Engineer: The target is a DUF2498 domain-containing protein from Tatumella, possibly just one domain of it, and the binder is a 93-residue minibinder.

Target sequence: MTTSPEALDATSLITLANQKLQQHQDYFSGMQISAVRQQGSLLIFSGPWFADSHGMPTRQSTLAFNMFKFLTVELSSQYCLKE

Starting binder sequence: SEEERRKEVERGVEKILNKLRKELKKEKPSKKKIKKYLKEFFDLALIYTKEDERLALKLYREFVEEQKKKKHEPEIRSMLEKFLRYLENLFSQ

In silico complex, binder last:
Amino acid sequence: MTTSPEALDATSLITLANQKLQQHQDYFSGMQISAVRQQGSLLIFSGPWFADSHGMPTRQSTLAFNMFKFLTVELSSQYCLKE
Amino acid sequence: SEEERRKEVERGVEKILNKLRKELKKEKPSKKKIKKYLKEFFDLALIYTKEDERLALKLYREFVEEQKKKKHEPEIRSMLEKFLRYLENLFSQ
């Protein structure tokens, strides 16, 4: 059974994505979605990458990366970006 | 098509590596710009398939080997090599 994705504007998608992010057990303070774009059927979410003082990615960067990819998988089947 | 998508990913990877090459040729490369381009490389991976990850890692590894033949500040060399090790771990999962 398939349904068409609901079209939401960028602000609504970012709000929704951040709500889902905050409910996840791997969430940490400062993890944040700040942007979304549509590429094909996928909603691509992005935000800060949590580099250390030397500018290198950290464990937090990996957690954020995996969470942003999770949100793409989770939300792209339900929503699309309104023009 | 999948081939067109893959070619676009490859072009994006090469574009970022060329920004790094250009900066690293300067007499005094900016560490801030190098960090910026490494972040761009990291962000591009958000759309990668596993095949894309393998290609991007191959290209970055070749880039690092290329840079080993040149004299760079120890901190800059460390940044490039640490990022390579980070990508290897990230993409192995």

Where do they meet?

Analyst: The target's site comprises a helix bearing Thr62, Phe65, Phe68 and Lys69, a long loop including Trp49, Met56 and Pro57, and neighboring strands. The binder faces it mainly with helices 2 and 4. All the structures and binding outcomes we discuss are computed, not measured.

Engineer: The starting binder is our working design. Its Phe42, in helix 2, rests against the target's Trp49, Ser61 and Phe65. Does F42I improve recognition of the target?

Analyst: No, predicted recognition is essentially unaffected, so Phe42 stays. Isoleucine loses Ser61 but still reaches both aromatic residues, which may be enough hydrophobic contact to stand in for the ring.

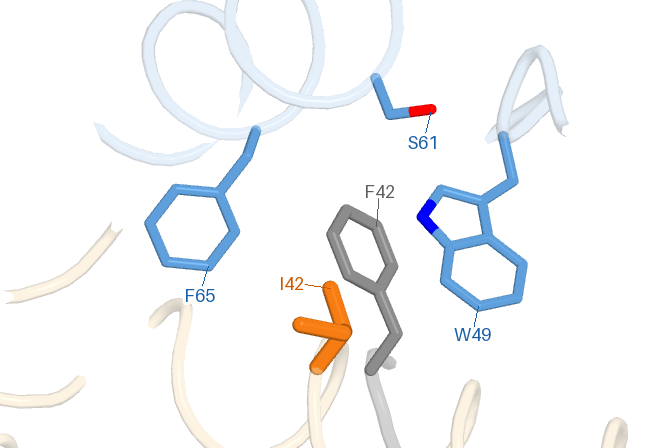
Binder mutation F42I, with the old side chain gray, the new one orange, and the target's Trp49, Ser61 and Phe65 blue. Dashes in these pictures mark polar contacts in a single prediction; the text goes by what most predictions agree on, which may be fewer bonds.

Engineer: Met79, in binder helix 4, touches the target's Met56. Which binds more tightly, the M79W mutant or the working design?

Analyst: Neither; they look equivalent in the predictions. Tryptophan keeps Met56, lies against the target's His54 and hydrogen-bonds to its backbone. The contacts don't explain why these additions bring no gain.

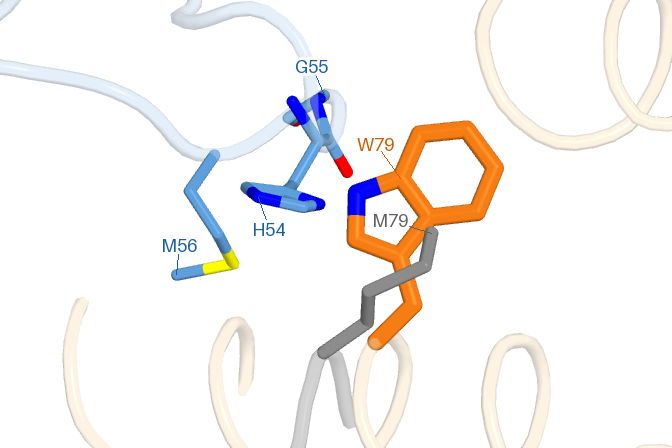
M79W beside the target's His54, Gly55 and Met56.

Engineer: One turn along, binder Phe83 contacts the target's Trp49, Met56 and Pro57. Does F83M strengthen binding?

Analyst: No, modelled binding stays about the same. Methionine retains Met56 and Pro57 but loses Trp49, and binder Phe42 loses the target's Ser61. An aromatic ring seems unnecessary at position 83.

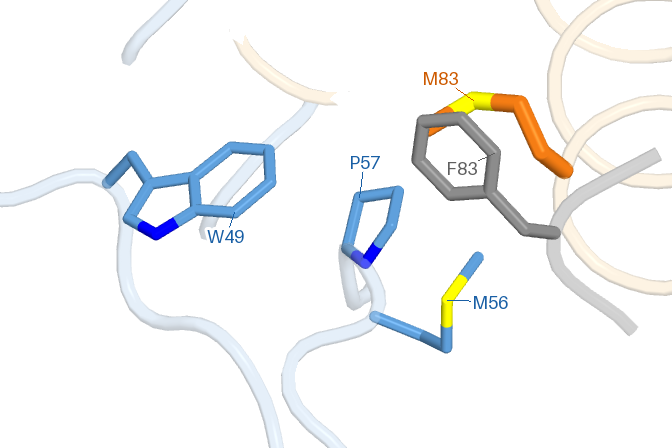
F83M with the target's Trp49, Met56 and Pro57.

Engineer: Lys39, in binder helix 2, lies against the target's Trp49. Should K39R bind worse than the working design?

Analyst: No, it is expected to bind about as well. Arginine keeps that contact, probably because both side chains are long and positively charged, which suits an aromatic neighbor.

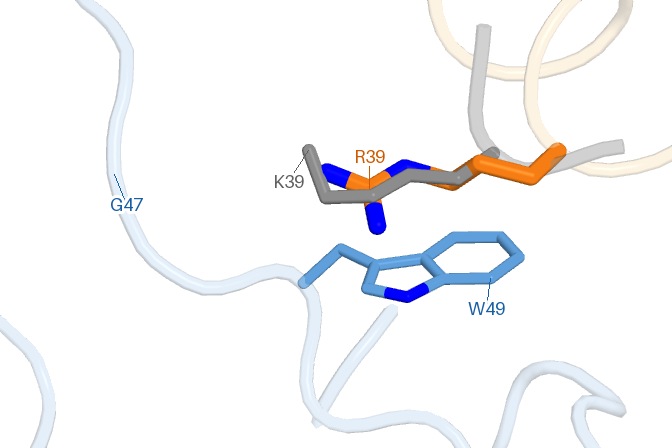
K39R near the target's Gly47 and Trp49.

Engineer: Back to binder Phe83, against the target's Trp49, Met56 and Pro57. F83I: good or bad for binding?

Analyst: Neither, really; predicted binding holds steady. Isoleucine keeps only Met56 and Pro57, while binder Phe42 loses the target's Ser61 and Phe65. The position appears to tolerate a branched shape too.

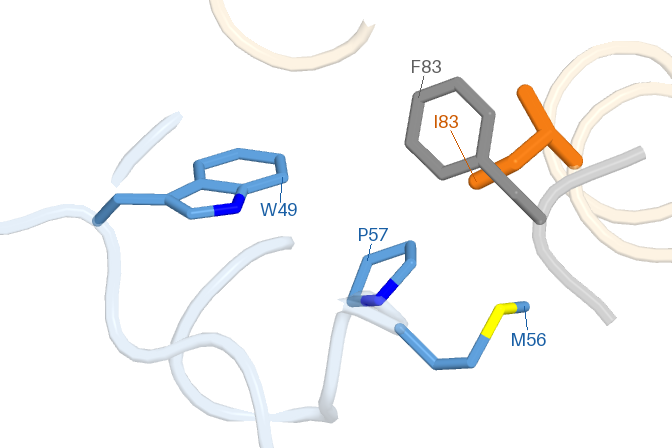
F83I with the target's Trp49, Met56 and Pro57.

Engineer: Leu90, late in binder helix 4, sits against the target's Phe65. Does L90V improve recognition?

Analyst: No, predicted recognition worsens, so Leu90 stays. The mutant has no reliable placement on the target, leaving its contacts unknown. Valine may be too short to reach Phe65, and it generally suits helices less well.

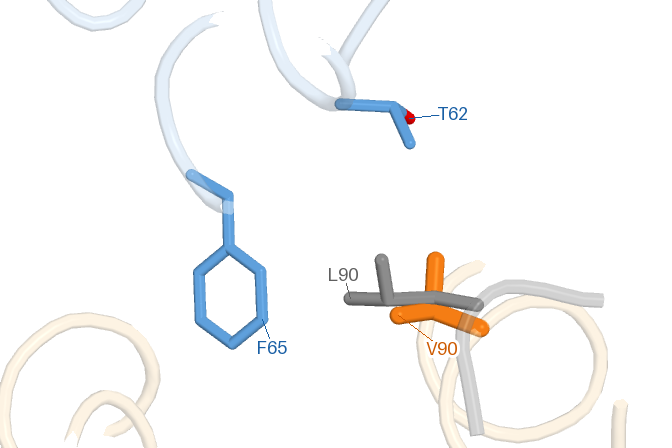
L90V beside the target's Thr62 and Phe65.

Engineer: Lys35, in binder helix 2, touches His54 and Gly55 in the target's loop. Between K35H and the working design, which binds more tightly?

Analyst: Neither, by prediction. Histidine gives up His54 but stays against Gly55 and hydrogen-bonds to its backbone, plausibly an even trade.

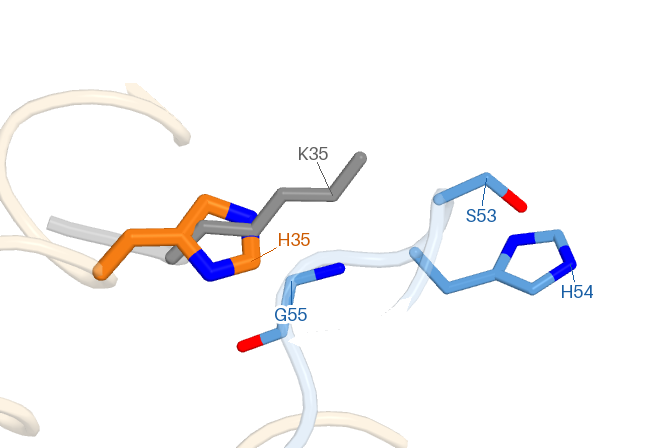
K35H near the target's Ser53, His54 and Gly55.

Engineer: This mutant combines K39E and K82W. Binder Lys39 rests on the target's Trp49, while Lys82, in helix 4, only grazes the target's Met56. Does the pair strengthen binding?

Analyst: No, computed binding gets weaker, and neither mutation is kept. The bound arrangement is uncertain. A negative charge may suit the Trp49 ring poorly, or tryptophan may crowd the loop, but the two effects cannot be separated.

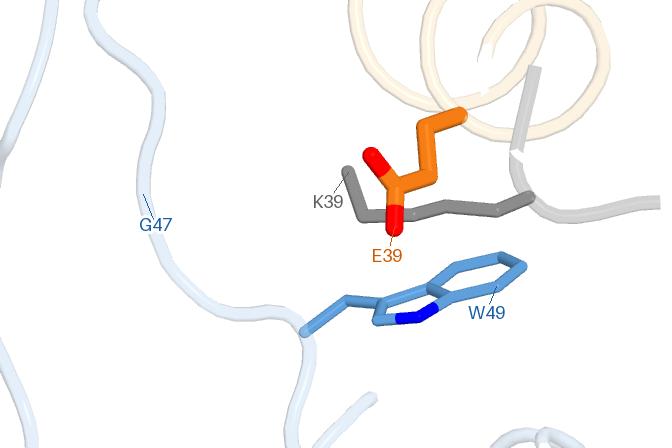
K39E, one of the paired mutations, near the target's Gly47 and Trp49.

Engineer: Tyr86, in binder helix 4, leans on the target's Pro57 and hydrogen-bonds to both the side chain and backbone of its Thr62. Should we expect Y86T to bind worse?

Analyst: Yes, it is predicted to bind worse than the working design, and no dependable complex emerges. Threonine also has a hydroxyl, but probably cannot carry it as far as Thr62 or cover Pro57 as the ring does.

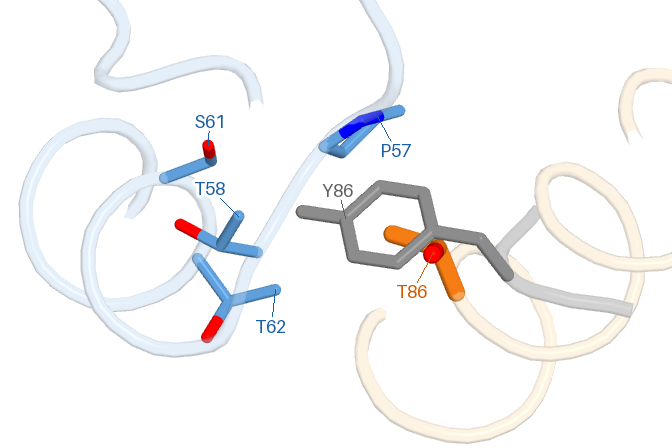
Y86T with the target's Pro57, Thr58, Ser61 and Thr62.

Engineer: Tyr48, in a binder loop, hydrogen-bonds through its backbone to the target's Lys69. Is Y48L a good or bad idea?

Analyst: Neither; modelled affinity holds steady. Leucine makes the same backbone bond, which likely explains why the side chain matters little. The working design is still the starting sequence.

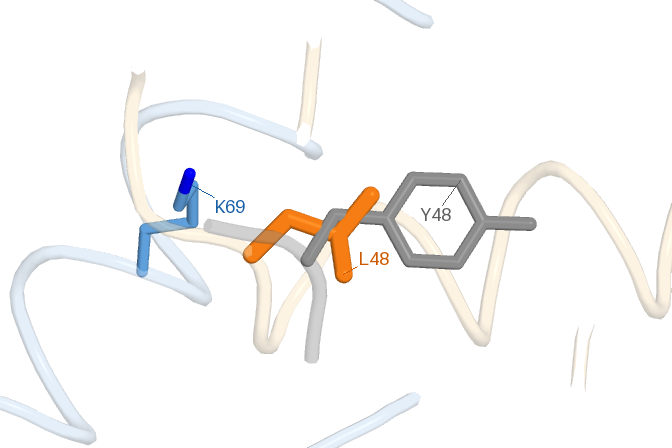
Y48L beside the target's Lys69.

Engineer: Return to binder Phe42, which meets the target's Trp49, Ser61 and Phe65. Does F42W give better recognition?

Analyst: Yes, predicted recognition improves, and F42W joins the working design. Tryptophan keeps Trp49 and Phe65, loses Ser61 and reaches the target's Ala64 and Phe68. Since isoleucine only matched phenylalanine, the larger ring system probably fills hydrophobic space that both leave open.

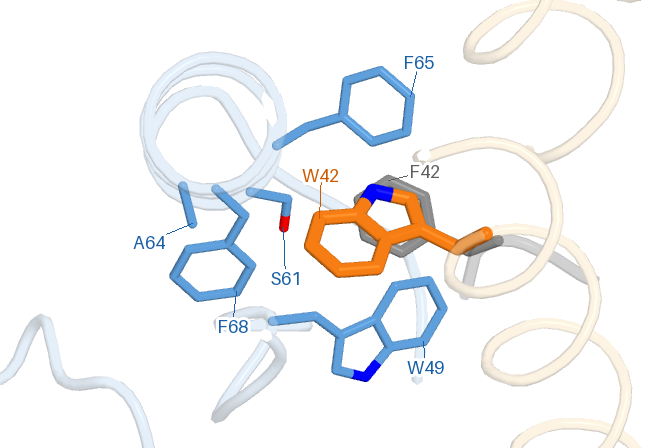
F42W among the target's Trp49, Ser61, Ala64, Phe65 and Phe68.

Engineer: Binder Leu90 now touches the target's Thr62 as well as Phe65. Compare L90F with the working design: which binds more tightly?

Analyst: The working design, by a large predicted margin. The mutant cannot be placed with confidence. Phenylalanine may be too bulky here; together with valine's result, that suggests shape matters as well as hydrophobicity.

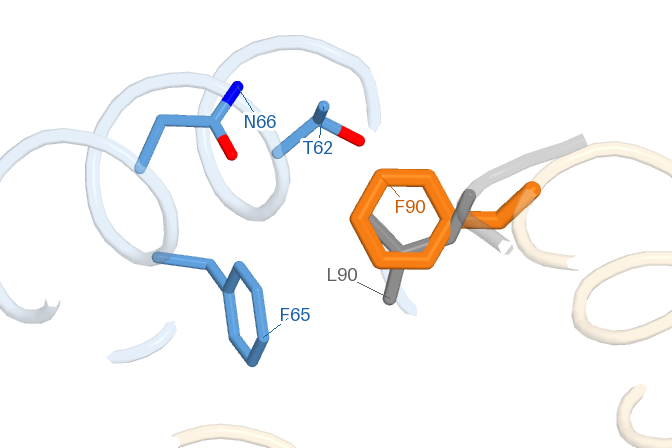
L90F beside the target's Thr62, Phe65 and Asn66.

Engineer: Now K35A with K82R. In the working design, Lys35 touches the target's Gly55, and Lys82 lies against its Met56. Do these mutations strengthen binding?

Analyst: Yes, modelled binding strengthens, and both are carried forward. Ala35 keeps Gly55, while Arg82 keeps Met56 and forms a salt bridge with the target's Asp52. Binder Leu38 also gains Met56, and binder Phe83 loses the target's Trp49. The charge pair is a plausible contributor, but neither mutation appears alone, so neither gets the credit.

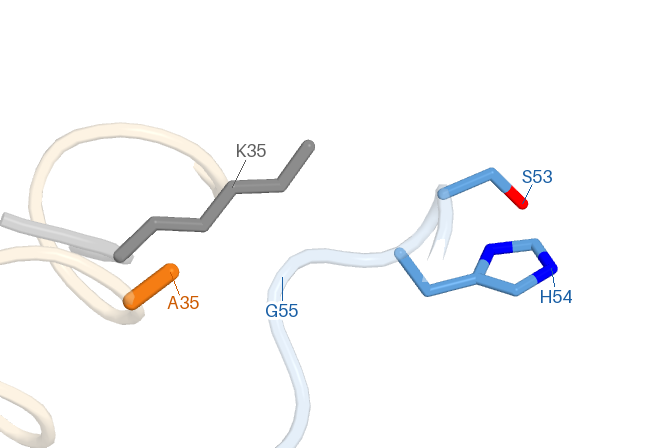
K35A, one of the paired mutations, near the target's Ser53, His54 and Gly55.

Engineer: Binder Leu90 still sits against the target's Thr62 and Phe65. Should L90Y bind worse than this working design?

Analyst: Yes, far worse in the predictions, with no trustworthy bound structure. Like phenylalanine, tyrosine probably forces a rigid ring into a space that fits leucine.

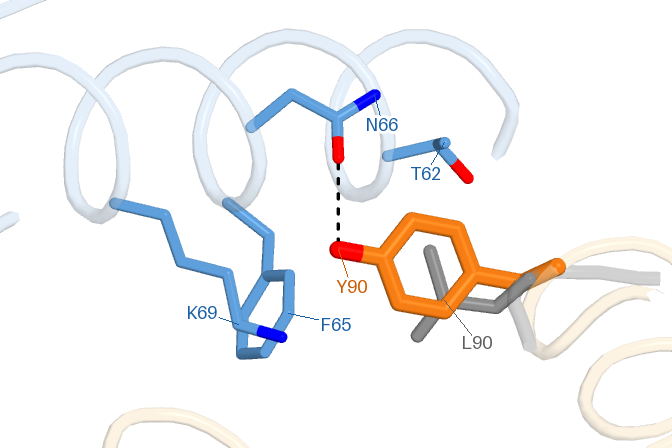
L90Y with the target's Thr62, Phe65, Asn66 and Lys69.

Engineer: And K39W, where the binder's lysine lies on the target's Trp49: good or bad for binding?

Analyst: Neither; expected binding hardly moves. Tryptophan keeps Trp49, adds the target's Ala51, Pro57 and Ser61, and hydrogen-bonds to its Gly55 backbone. Binder Ala35 loses Gly55, which might offset that, but more contacts need not mean a better design.

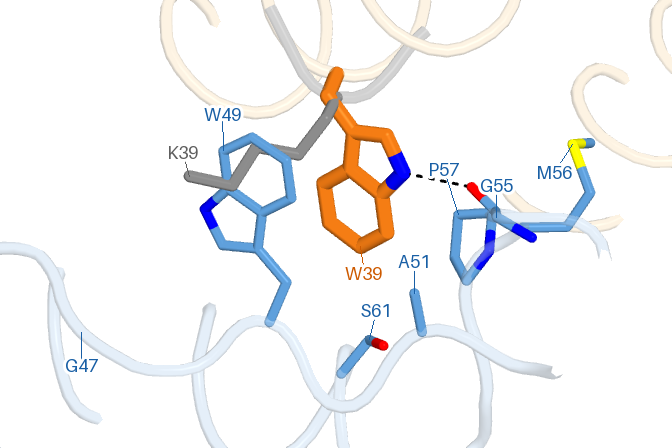
K39W among the target's Trp49, Ala51, Gly55, Pro57 and Ser61.

Engineer: Binder Phe83 now contacts only the target's Pro57. Does F83N improve recognition?

Analyst: No, computed recognition is about the same. Asparagine just brushes Pro57. Binder Ala35 gains the target's Met56 as binder Arg82 loses it, binder Trp42 trades the target's Phe68 for Pro57 and Ser61, and binder Tyr86 loses its bond to the target's Thr62 backbone. With methionine and isoleucine also tolerated, position 83 seems secondary, and its neighbors may adjust around it.

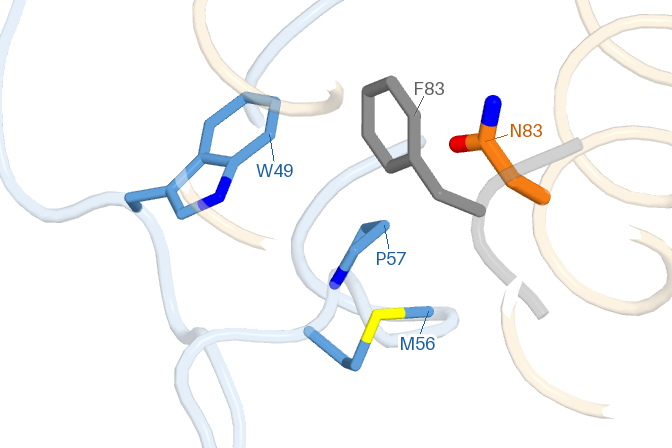
F83N with the target's Trp49, Met56 and Pro57.

Engineer: Lys28, in a binder loop, has no consistent contact with the target. Which binds more tightly, K28N or the working design?

Analyst: They are predicted to be equivalent. Asparagine makes no lasting contact either, so the position is probably too remote to matter.

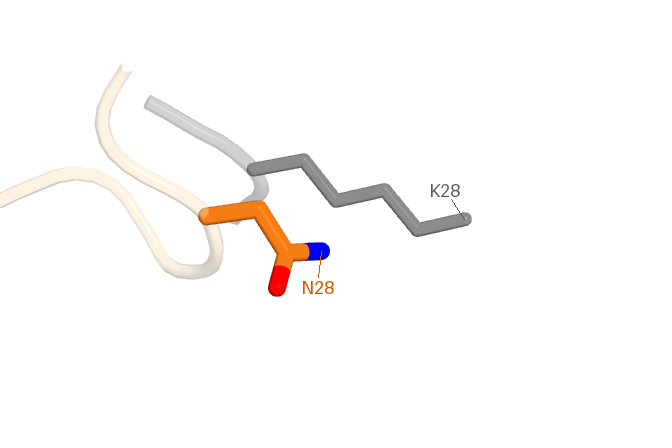
K28N, with no target residue close enough to be drawn.

Engineer: Ile47, at the end of binder helix 2, currently rests against the target's Leu42 and Ile44. Does I47G strengthen binding?

Analyst: Yes, it strengthens predicted binding and enters the working design. The isoleucine contacts go, but the glycine backbone hydrogen-bonds to the target's Gln39, and binder Leu46 gains the target's Ser46. Removing the side chain may let the helix end settle closer to the strands, helped by glycine's backbone freedom.

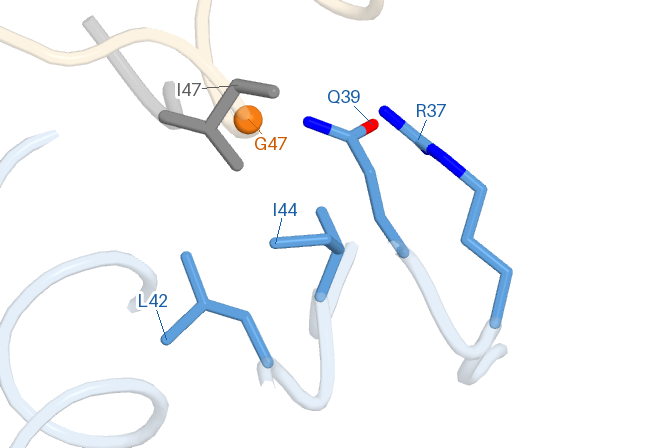
I47G near the target's Arg37, Gln39, Leu42 and Ile44.

Engineer: Asp43, in binder helix 2, hydrogen-bonds through its backbone to the target's Arg37. Should D43W bind worse than the working design?

Analyst: No, modelled binding is about the same, so Asp43 stays. Tryptophan preserves that bond and adds one to the backbone of the target's Gly47. The binder's Trp42 also touches the target's Ala64, and binder Gln93 hydrogen-bonds to target Asn66. The preserved backbone bond may explain the tolerance; why the additions don't help is unclear.

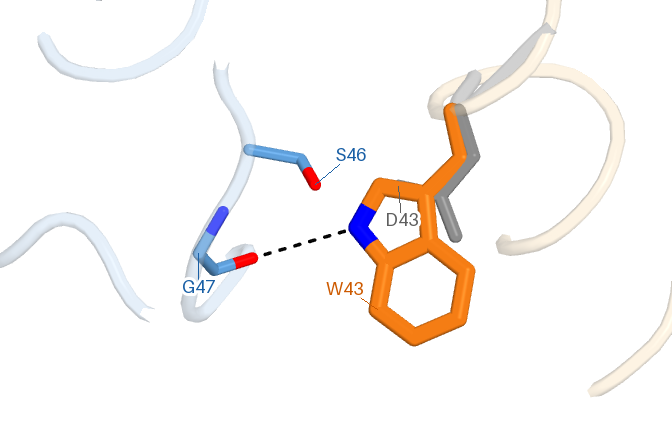
D43W beside the target's Ser46 and Gly47.

Engineer: Which design comes out best overall?

Analyst: The one carrying K35A, F42W, I47G and K82R. It is predicted to bind far better than the start, and its interface is modelled with confidence.

Final binder sequence: SEEERRKEVERGVEKILNKLRKELKKEKPSKKKIAKYLKEFWDLALGYTKEDERLALKLYREFVEEQKKKKHEPEIRSMLERFLRYLENLFSQ

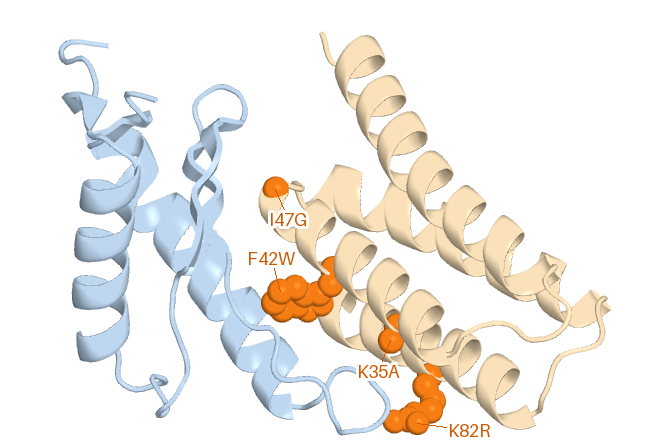
The final complex, with the target pale blue, the binder pale orange, and side chains that differ from the start as orange spheres.

Engineer: So what does this target want from a binder?

Analyst: The predictions favor hydrophobic cover for the target's Trp49, Phe65 and Phe68. Tryptophan does best of the residues compared at binder position 42, with the binder's Ala45, Leu46 and Phe91 also gathered around Phe65. On helix 4, they favor leucine at 90 and tyrosine at 86, which spans the target's Pro57 and Thr62.

Around that core, they favor glycine at binder position 47, beside the target's strands, and alanine at 35 together with arginine at 82, which pairs with the target's Asp52. The target's Lys69 meets binder Glu53 and the backbones of Ala45 and Tyr48, although no mutant tests that salt bridge.

They argue against shortening the binder's Tyr86 to threonine or Leu90 to valine, against combining K39E with K82W, and most strongly against phenylalanine or tyrosine at 90. Binder position 83 accepts varied side chains, while tryptophan at 39, 43 or 79 adds contacts without improving predicted binding.